Varying a minibinder against an I36 family protein

The target is a peptidase inhibitor family I36 protein from Actinomycetes.

Target sequence: MRLLKSAAAVALAAGATFAGAASLAPGADAAQPSTAQIAGSSWHGCPWGAVCIYPQDAGYNGDRPSNVYWSYGSHKLYNQYGTHMIVNNQYGGALATLCTGSYGTGCIDWLPAGTAVPAYLTPYNSMLLAPNPAD

Starting binder sequence: MAELKYEIELKFGPLEVRGDEPIGTYVVLRVSTDKKSSNFILPVIGMSELAAKEKAKAYYEKNKDWMRKVLNQ

The two are predicted to dock like this:
């Protein structure tokens, strides 16, 4: 199907931040019956609330992402080639997308929070994180 | 001002969904103008084809103003 390349196997890529994880996890303060406390855990090693990229051709790399991104807006990609797993472990319906421009332009496939997919990163130069558009 | 069009396609692929949902079933909501297009990937695990397409259409209708802004950037 003509959307096959853009939707599933190649659709998503990219990420920028290597150090943001420390700001989130000073301790294990989960508690409530609300979804946020009980379901708010890492997924494939991607911290709750983050979008993660994994090393080229390494699957989830034993649950060790190579890049972790937290803030909305664009994140430059440096030397990301070939196929990488992308995990969107953000809250709610927040979106992540891959962009051919270095500052969040030319963005093609939008991946919602709670999804993970392999992506061919070579054409992309930034990743853009956006809040749930319904908000 | 560009006129929006949309297409909806069910797909099965390597997409995983967080939680206890089965892997693989999603829709691609493709939104385009005459110049640009973007895909919005929406998991629809456990839905009939009709329900999945209705979810994608509802998502488009709710968010089309935002999608127009995105495509005009």
């Amino acid at each position: 199907m003509r959307l096959l390349k853009s939707a599933a196997a190649v659709a998503l890529a990219a990420g920028a931040t290597f150090a943001g994880a420390a700001s989130l996890a000073p301790g294990a303060d989960a508690a409530q019956p609300s979804t946020a406390q009980i379901a708010g855990s890492s997924w494939h090693g991607c911290p709750w609330g983050a979008v993660c990229i994994y090393p080229q051709d390494a699957g989830y790399n034993g649950d060790r992402p190579s890049n972790v991104y937290w803030s909305y807006g664009s994140h430059k990609l440096y030397n990301q080639y070939g196929t990488h797993m992308i995990v969107n472990n953000q809250y709610g319906g927040a979106l992540a997308t891959l962009c051919t421009g270095s500052y969040g332009t030319g963005c093609i496939d939008w991946l919602p929070a709670g999804t993970a997919v392999p992506a061919y990163l070579t054409p992309y130069n930034s990743m853009l994180l956006a809040p749930n558009p319904a908000d | 001002m560009a006129e929006l069009k949309y297409e909806i396609e069910l797909k099965f692929g390597p997409l995983e969904v967080r939680g206890d949902e089965p892997i693989g079933t999603y829709v691609v909501l493709r939104v385009s103008t005459d110049k640009k297009s973007s895909n919005f990937i929406l998991p629809v695990i456990g839905m009939s084809e009709l329900a999945a397409k209705e979810k994608a259409k509802a998502y488009y209708e709710k968010n089309k103003d935002w999608m127009r802004k995105v495509l005009n950037q």

All structures and mutation effects described here come from computation, and none has been measured in the lab.

Round 1 makes the binder mutations R18K and K62R, which are predicted to leave the stability of the complex about unchanged. Like arginine, lysine at loop position 18 contacts target W43, N89 and G114, but it trades W48 and Q90 for I38 and S41. In the binder's helix, R62 only grazes target A134, where K62 packed. The starting design remains the reference, the running best on which each round builds.

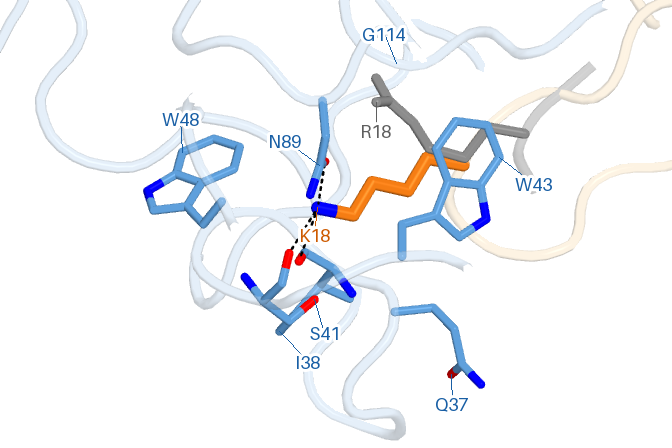
R18K near target I38, W43, N89 and G114, with the old side chain in gray, the new one in orange and target residues in blue. Each close-up shows one of several predicted models, with close polar atoms joined by dashes; the discussion ignores those that don't recur across predictions.

Round 2 combines K11W, F40E and P43S and is predicted to destabilize the complex greatly. The variant cannot be placed reliably. In the reference, F40 and P43 of the binder's third strand rest against target W110 and T115, respectively. Making these contacts polar may be the cost, though no mutation is tested alone.

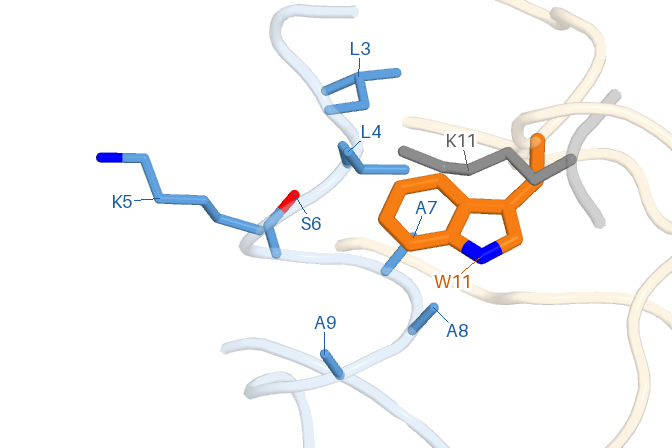
K11W, overlaid on the reference pose, near target residues L3 to A9.

In round 3, E7F, R18H and V28E are predicted to be strongly destabilizing, and no dependable binding arrangement emerges. Histidine may not reproduce the reach of R18 to target W48, N89 and Q90. Binder positions 7 and 28 had no consistent target contact, so any effect there might act through the fold.

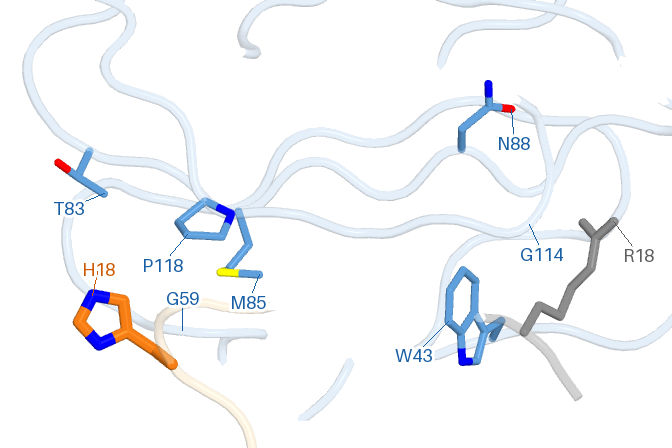
R18H, overlaid on the reference pose, with target W43, N88 and G114.

Round 4 tries N39H, which is predicted to be roughly neutral. Either residue pairs its backbone with target I108 and W110 and hydrogen bonds to D109. That preserved strand pairing may explain the tolerance, despite small contact losses. The reference keeps N39.

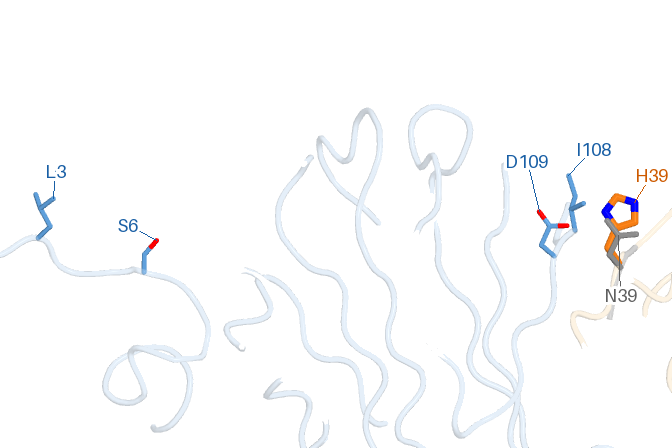
N39H beside target I108 and D109.

Round 5 pairs P14W with I41M and is predicted to destabilize the complex. Tryptophan keeps the contact with target P118 and adds M85, while methionine retains the backbone bond to target W110. However, the binder shifts and its S38 loses hydrogen bonds to target C107 and I108, perhaps outweighing the added packing.

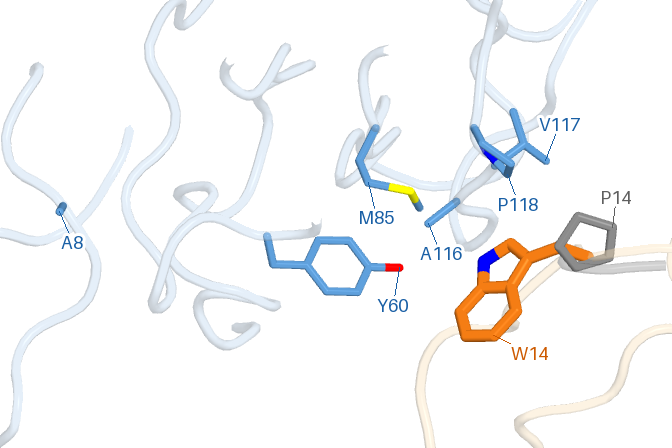
P14W with target M85 and P118.

The mutations of round 6, F40L, K62Y and V70L, are predicted to destabilize the complex. Both leucines still meet target W110, and tyrosine adds a hydrogen bond to target A134. The cost may lie elsewhere, as binder P14, L15 and E16 lose their packing against target P118, T115 and W43.

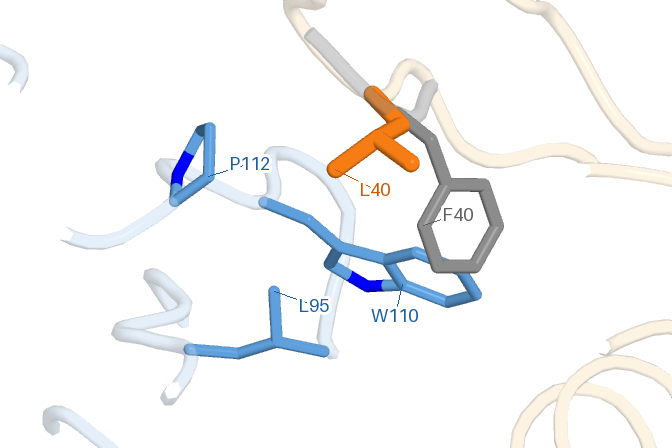
F40L among target L95, W110 and P112.

Round 7 introduces N63A, which is predicted to stabilize the complex greatly. This helix position gives up a hydrogen bond to the backbone of target A134 but stays against P133. The smaller side chain seems to let the binder settle differently: its F40 now reaches target L95, and its Y59 reaches A134, although a few other contacts lapse. This variant becomes the reference.

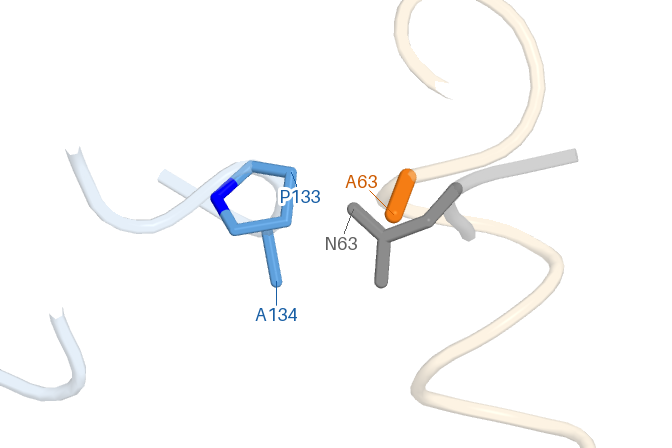
N63A next to target P133 and A134.

In round 8, I41G is predicted to destabilize the complex severely. The backbone bond to target W110 survives, but glycine cannot cover target L111 as isoleucine does in the current reference. Glycine is also flexible and may loosen the strand that pairs with the target.

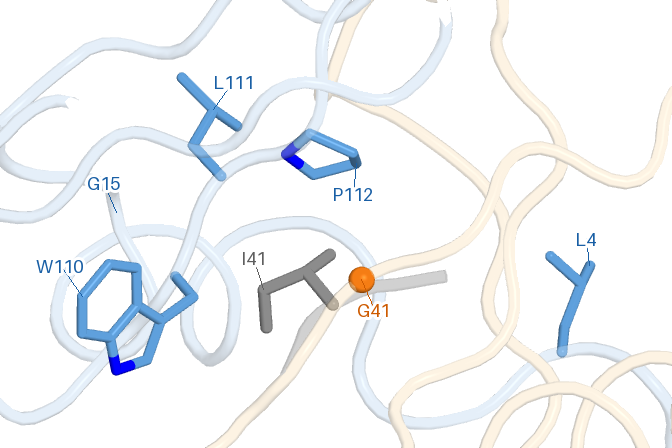
I41G with target W110, L111 and P112.

Round 9 brings K11V, L15T and V17Q, with a large predicted destabilization. Binder L15 lay against target T115, whereas threonine only brushes A116. Position 17 stays marginal and position 11 has no regular partner, so lost hydrophobic packing at 15 is a plausible but unproven cause.

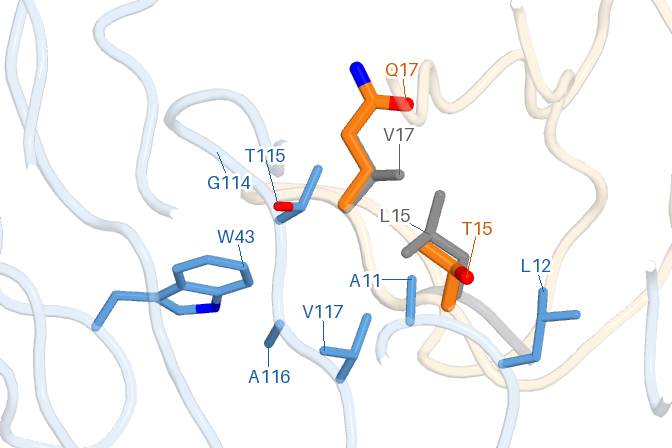
L15T and V17Q near target W43, G114, T115 and A116.

Round 10 tests L15S, R18F and I41F, together predicted to destabilize the complex sharply. The binder docks differently. Serine loses target T115, and F18 lies on target V117 and P118, away from arginine's site around W43. F41 keeps its backbone bond and its contact with target L111, which hints that the trouble is in the loop.

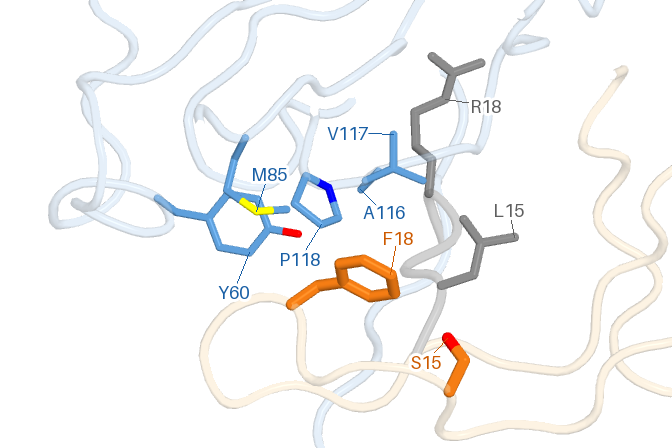
R18F and L15S near target V117 and P118, with the old binder overlaid on the new pose.

In round 11, R18P and L50E are predicted to stabilize the complex. Proline gives up arginine's hydrogen bonds but still fits against target W43 and G114, and adds A36 and Q37. Nearby, binder P14 regains target P118 and binder L15 meets target V117. The rigid ring may hold the loop in a suitable shape. E50 has no lasting target contact, though a contribution cannot be excluded. Both mutations enter the reference.

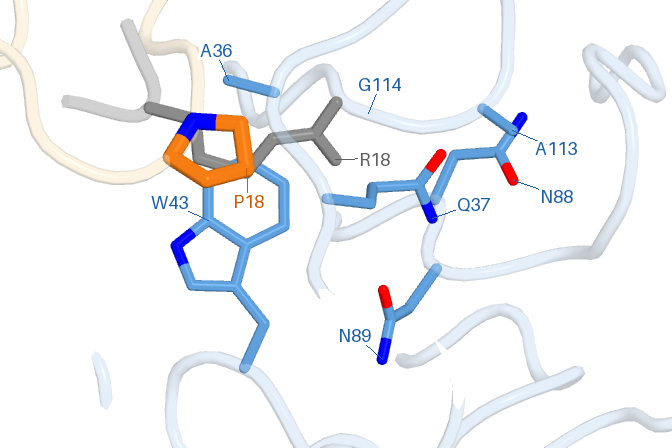
R18P among target A36, Q37, W43 and G114.

Round 12 makes D20H, P22G and S38M, a set predicted to stabilize the complex. Serine's hydrogen bond to the backbone of target C107 gives way to methionine lying against W110, a good match of a flexible nonpolar chain to an aromatic ring. Binder positions 20 and 22 have no steady partners but might reshape the loop, where V17 and P18 now reach target T35. The credit cannot be divided, and all three are carried forward.

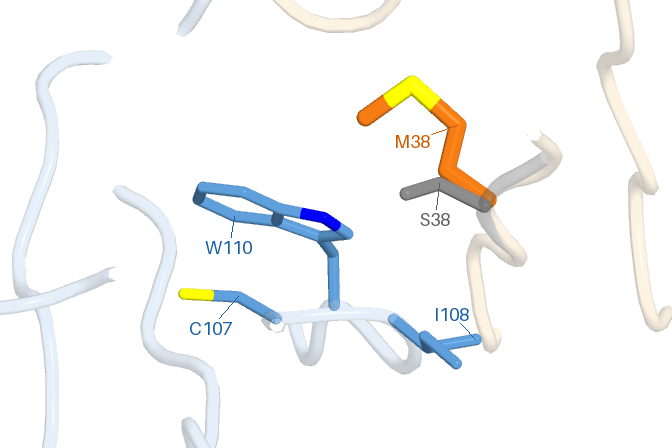
S38M with target C107, I108 and W110.

Round 13 combines L15Y, V17M and L42F and is predicted to destabilize the complex greatly. The binder adopts another pose, in which positions 15 and 17 lose target V117 and T35. F42 packs more fully against target P112 than leucine did, apparently too little to compensate.

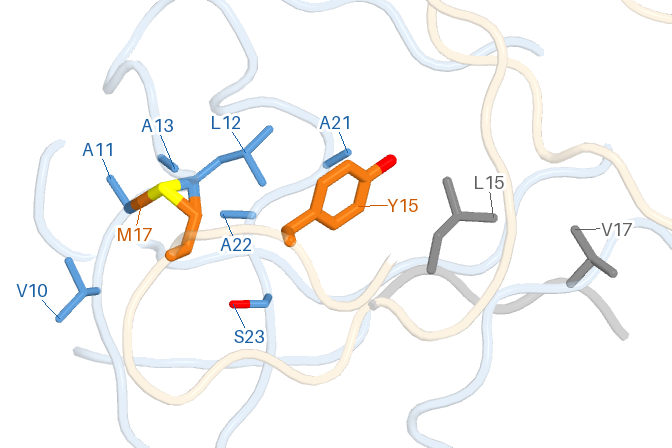
V17M and L15Y near target V10 to A13 and A21 to S23, with the old binder overlaid on the new pose.

For round 14, H20N and A63N are predicted to be strongly destabilizing. Alanine sat against target P133 and A134, while the restored asparagine hydrogen bonds to N132 in a different pose. Binder position 20 has no consistent contact either way. Together with round 7, this suggests that position 63 benefits more from a compact fit than from a polar bond.

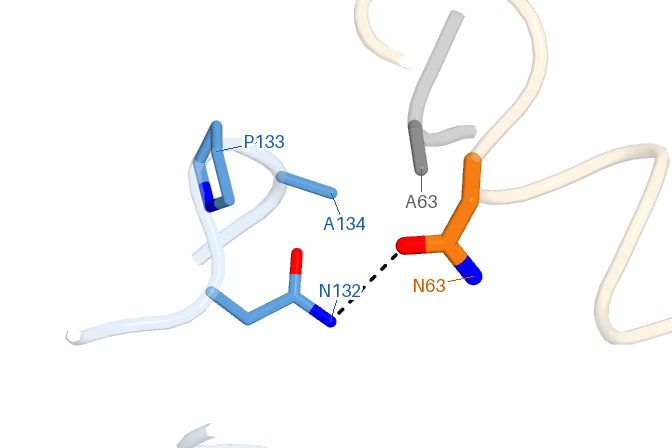
A63N beside target N132, P133 and A134.

Round 15 introduces V17W, P18I and V70W, which are predicted to destabilize the complex severely. W70 finds target C107, W110 and L128, but the binder is repositioned. W17 moves to target P118, and I18 loses all of proline's contacts around target W43. The larger residues may not fit the loop's former site.

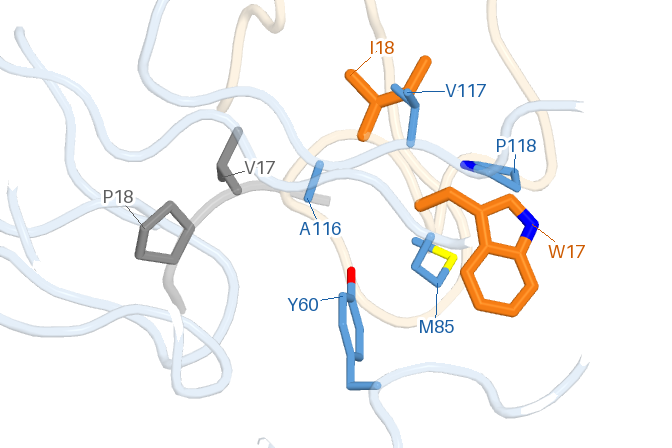
P18I and V17W near target A116, V117 and P118, with the old binder overlaid on the new pose.

In round 16, I45V is predicted to make little difference to stability. Isoleucine has no regular target partner and valine only skims target T35, consistent with a conservative change at the edge of the interface. The reference keeps I45.

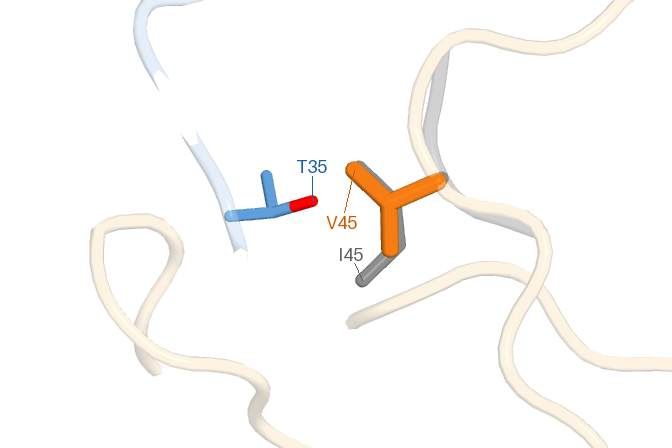
I45V near target T35, with the old binder overlaid on the new pose.

Round 17 pairs L15N with G19S and is predicted to destabilize the complex greatly. The pose changes, and both leucine's packing against target V117 and glycine's light touch on target S34 disappear. Every variant replacing L15 has fared poorly, which suggests that leucine matters, although it is never changed alone.

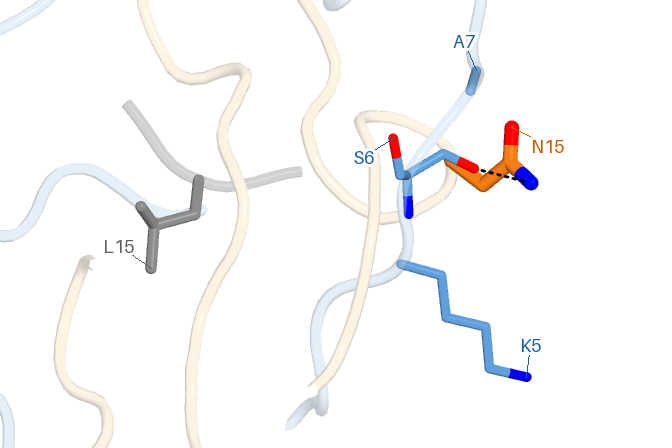
L15N near target K5, S6 and A7, with the old binder overlaid on the new pose.

Round 18 tries P18A, which is predicted to destabilize the complex. Alanine makes backbone hydrogen bonds with target A36 and G114 but no longer packs against T35 and A36, and binder L15 slips off target V117. Proline's shape and rigidity appear to be worth more here than those bonds.

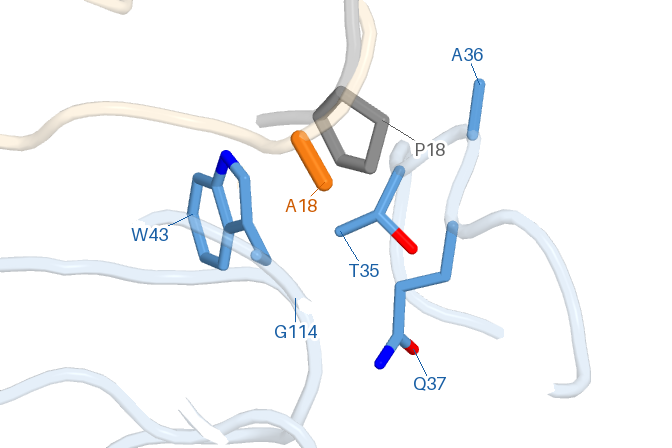
P18A with target T35, A36, Q37, W43 and G114, with the old binder overlaid on the new pose.

The best design overall is the one from round 12, predicted to form a far more stable complex than the start, with a confidently modelled interface. It carries R18P, D20H, P22G, S38M, L50E and N63A.

Final sequence: MAELKYEIELKFGPLEVPGHEGIGTYVVLRVSTDKKSMNFILPVIGMSEEAAKEKAKAYYEKAKDWMRKVLNQ

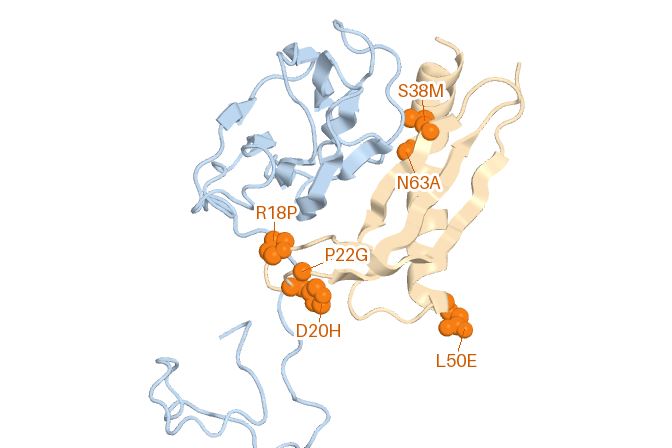
The final complex, with the target in pale blue, the binder in pale orange and side chains that differ from the start as orange spheres.

The predictions favor a binder that holds this target with a strand, a helix and a loop. In the strand, binder positions 39 and 41 pair with the backbone of target I108 and W110. Asparagine or histidine at 39 can bond to target D109, while 41 does well with isoleucine against target L111 and poorly with glycine. Hydrophobic binder residues M38, F40 and W66 gather around target W110, with the latter two also covering L95. In the helix, position 63 favors small alanine over asparagine against target P133 and A134.

In the loop, the favored arrangement has binder L15 on target V117, V17 on target T35 and a compact P18 beside target W43 and G114, while binder E16, never varied, hydrogen bonds to target H44 and Y60. The predictions argue against combinations that put polar or bulkier residues at 15 and 17, and against trading a close fit for an extra hydrogen bond.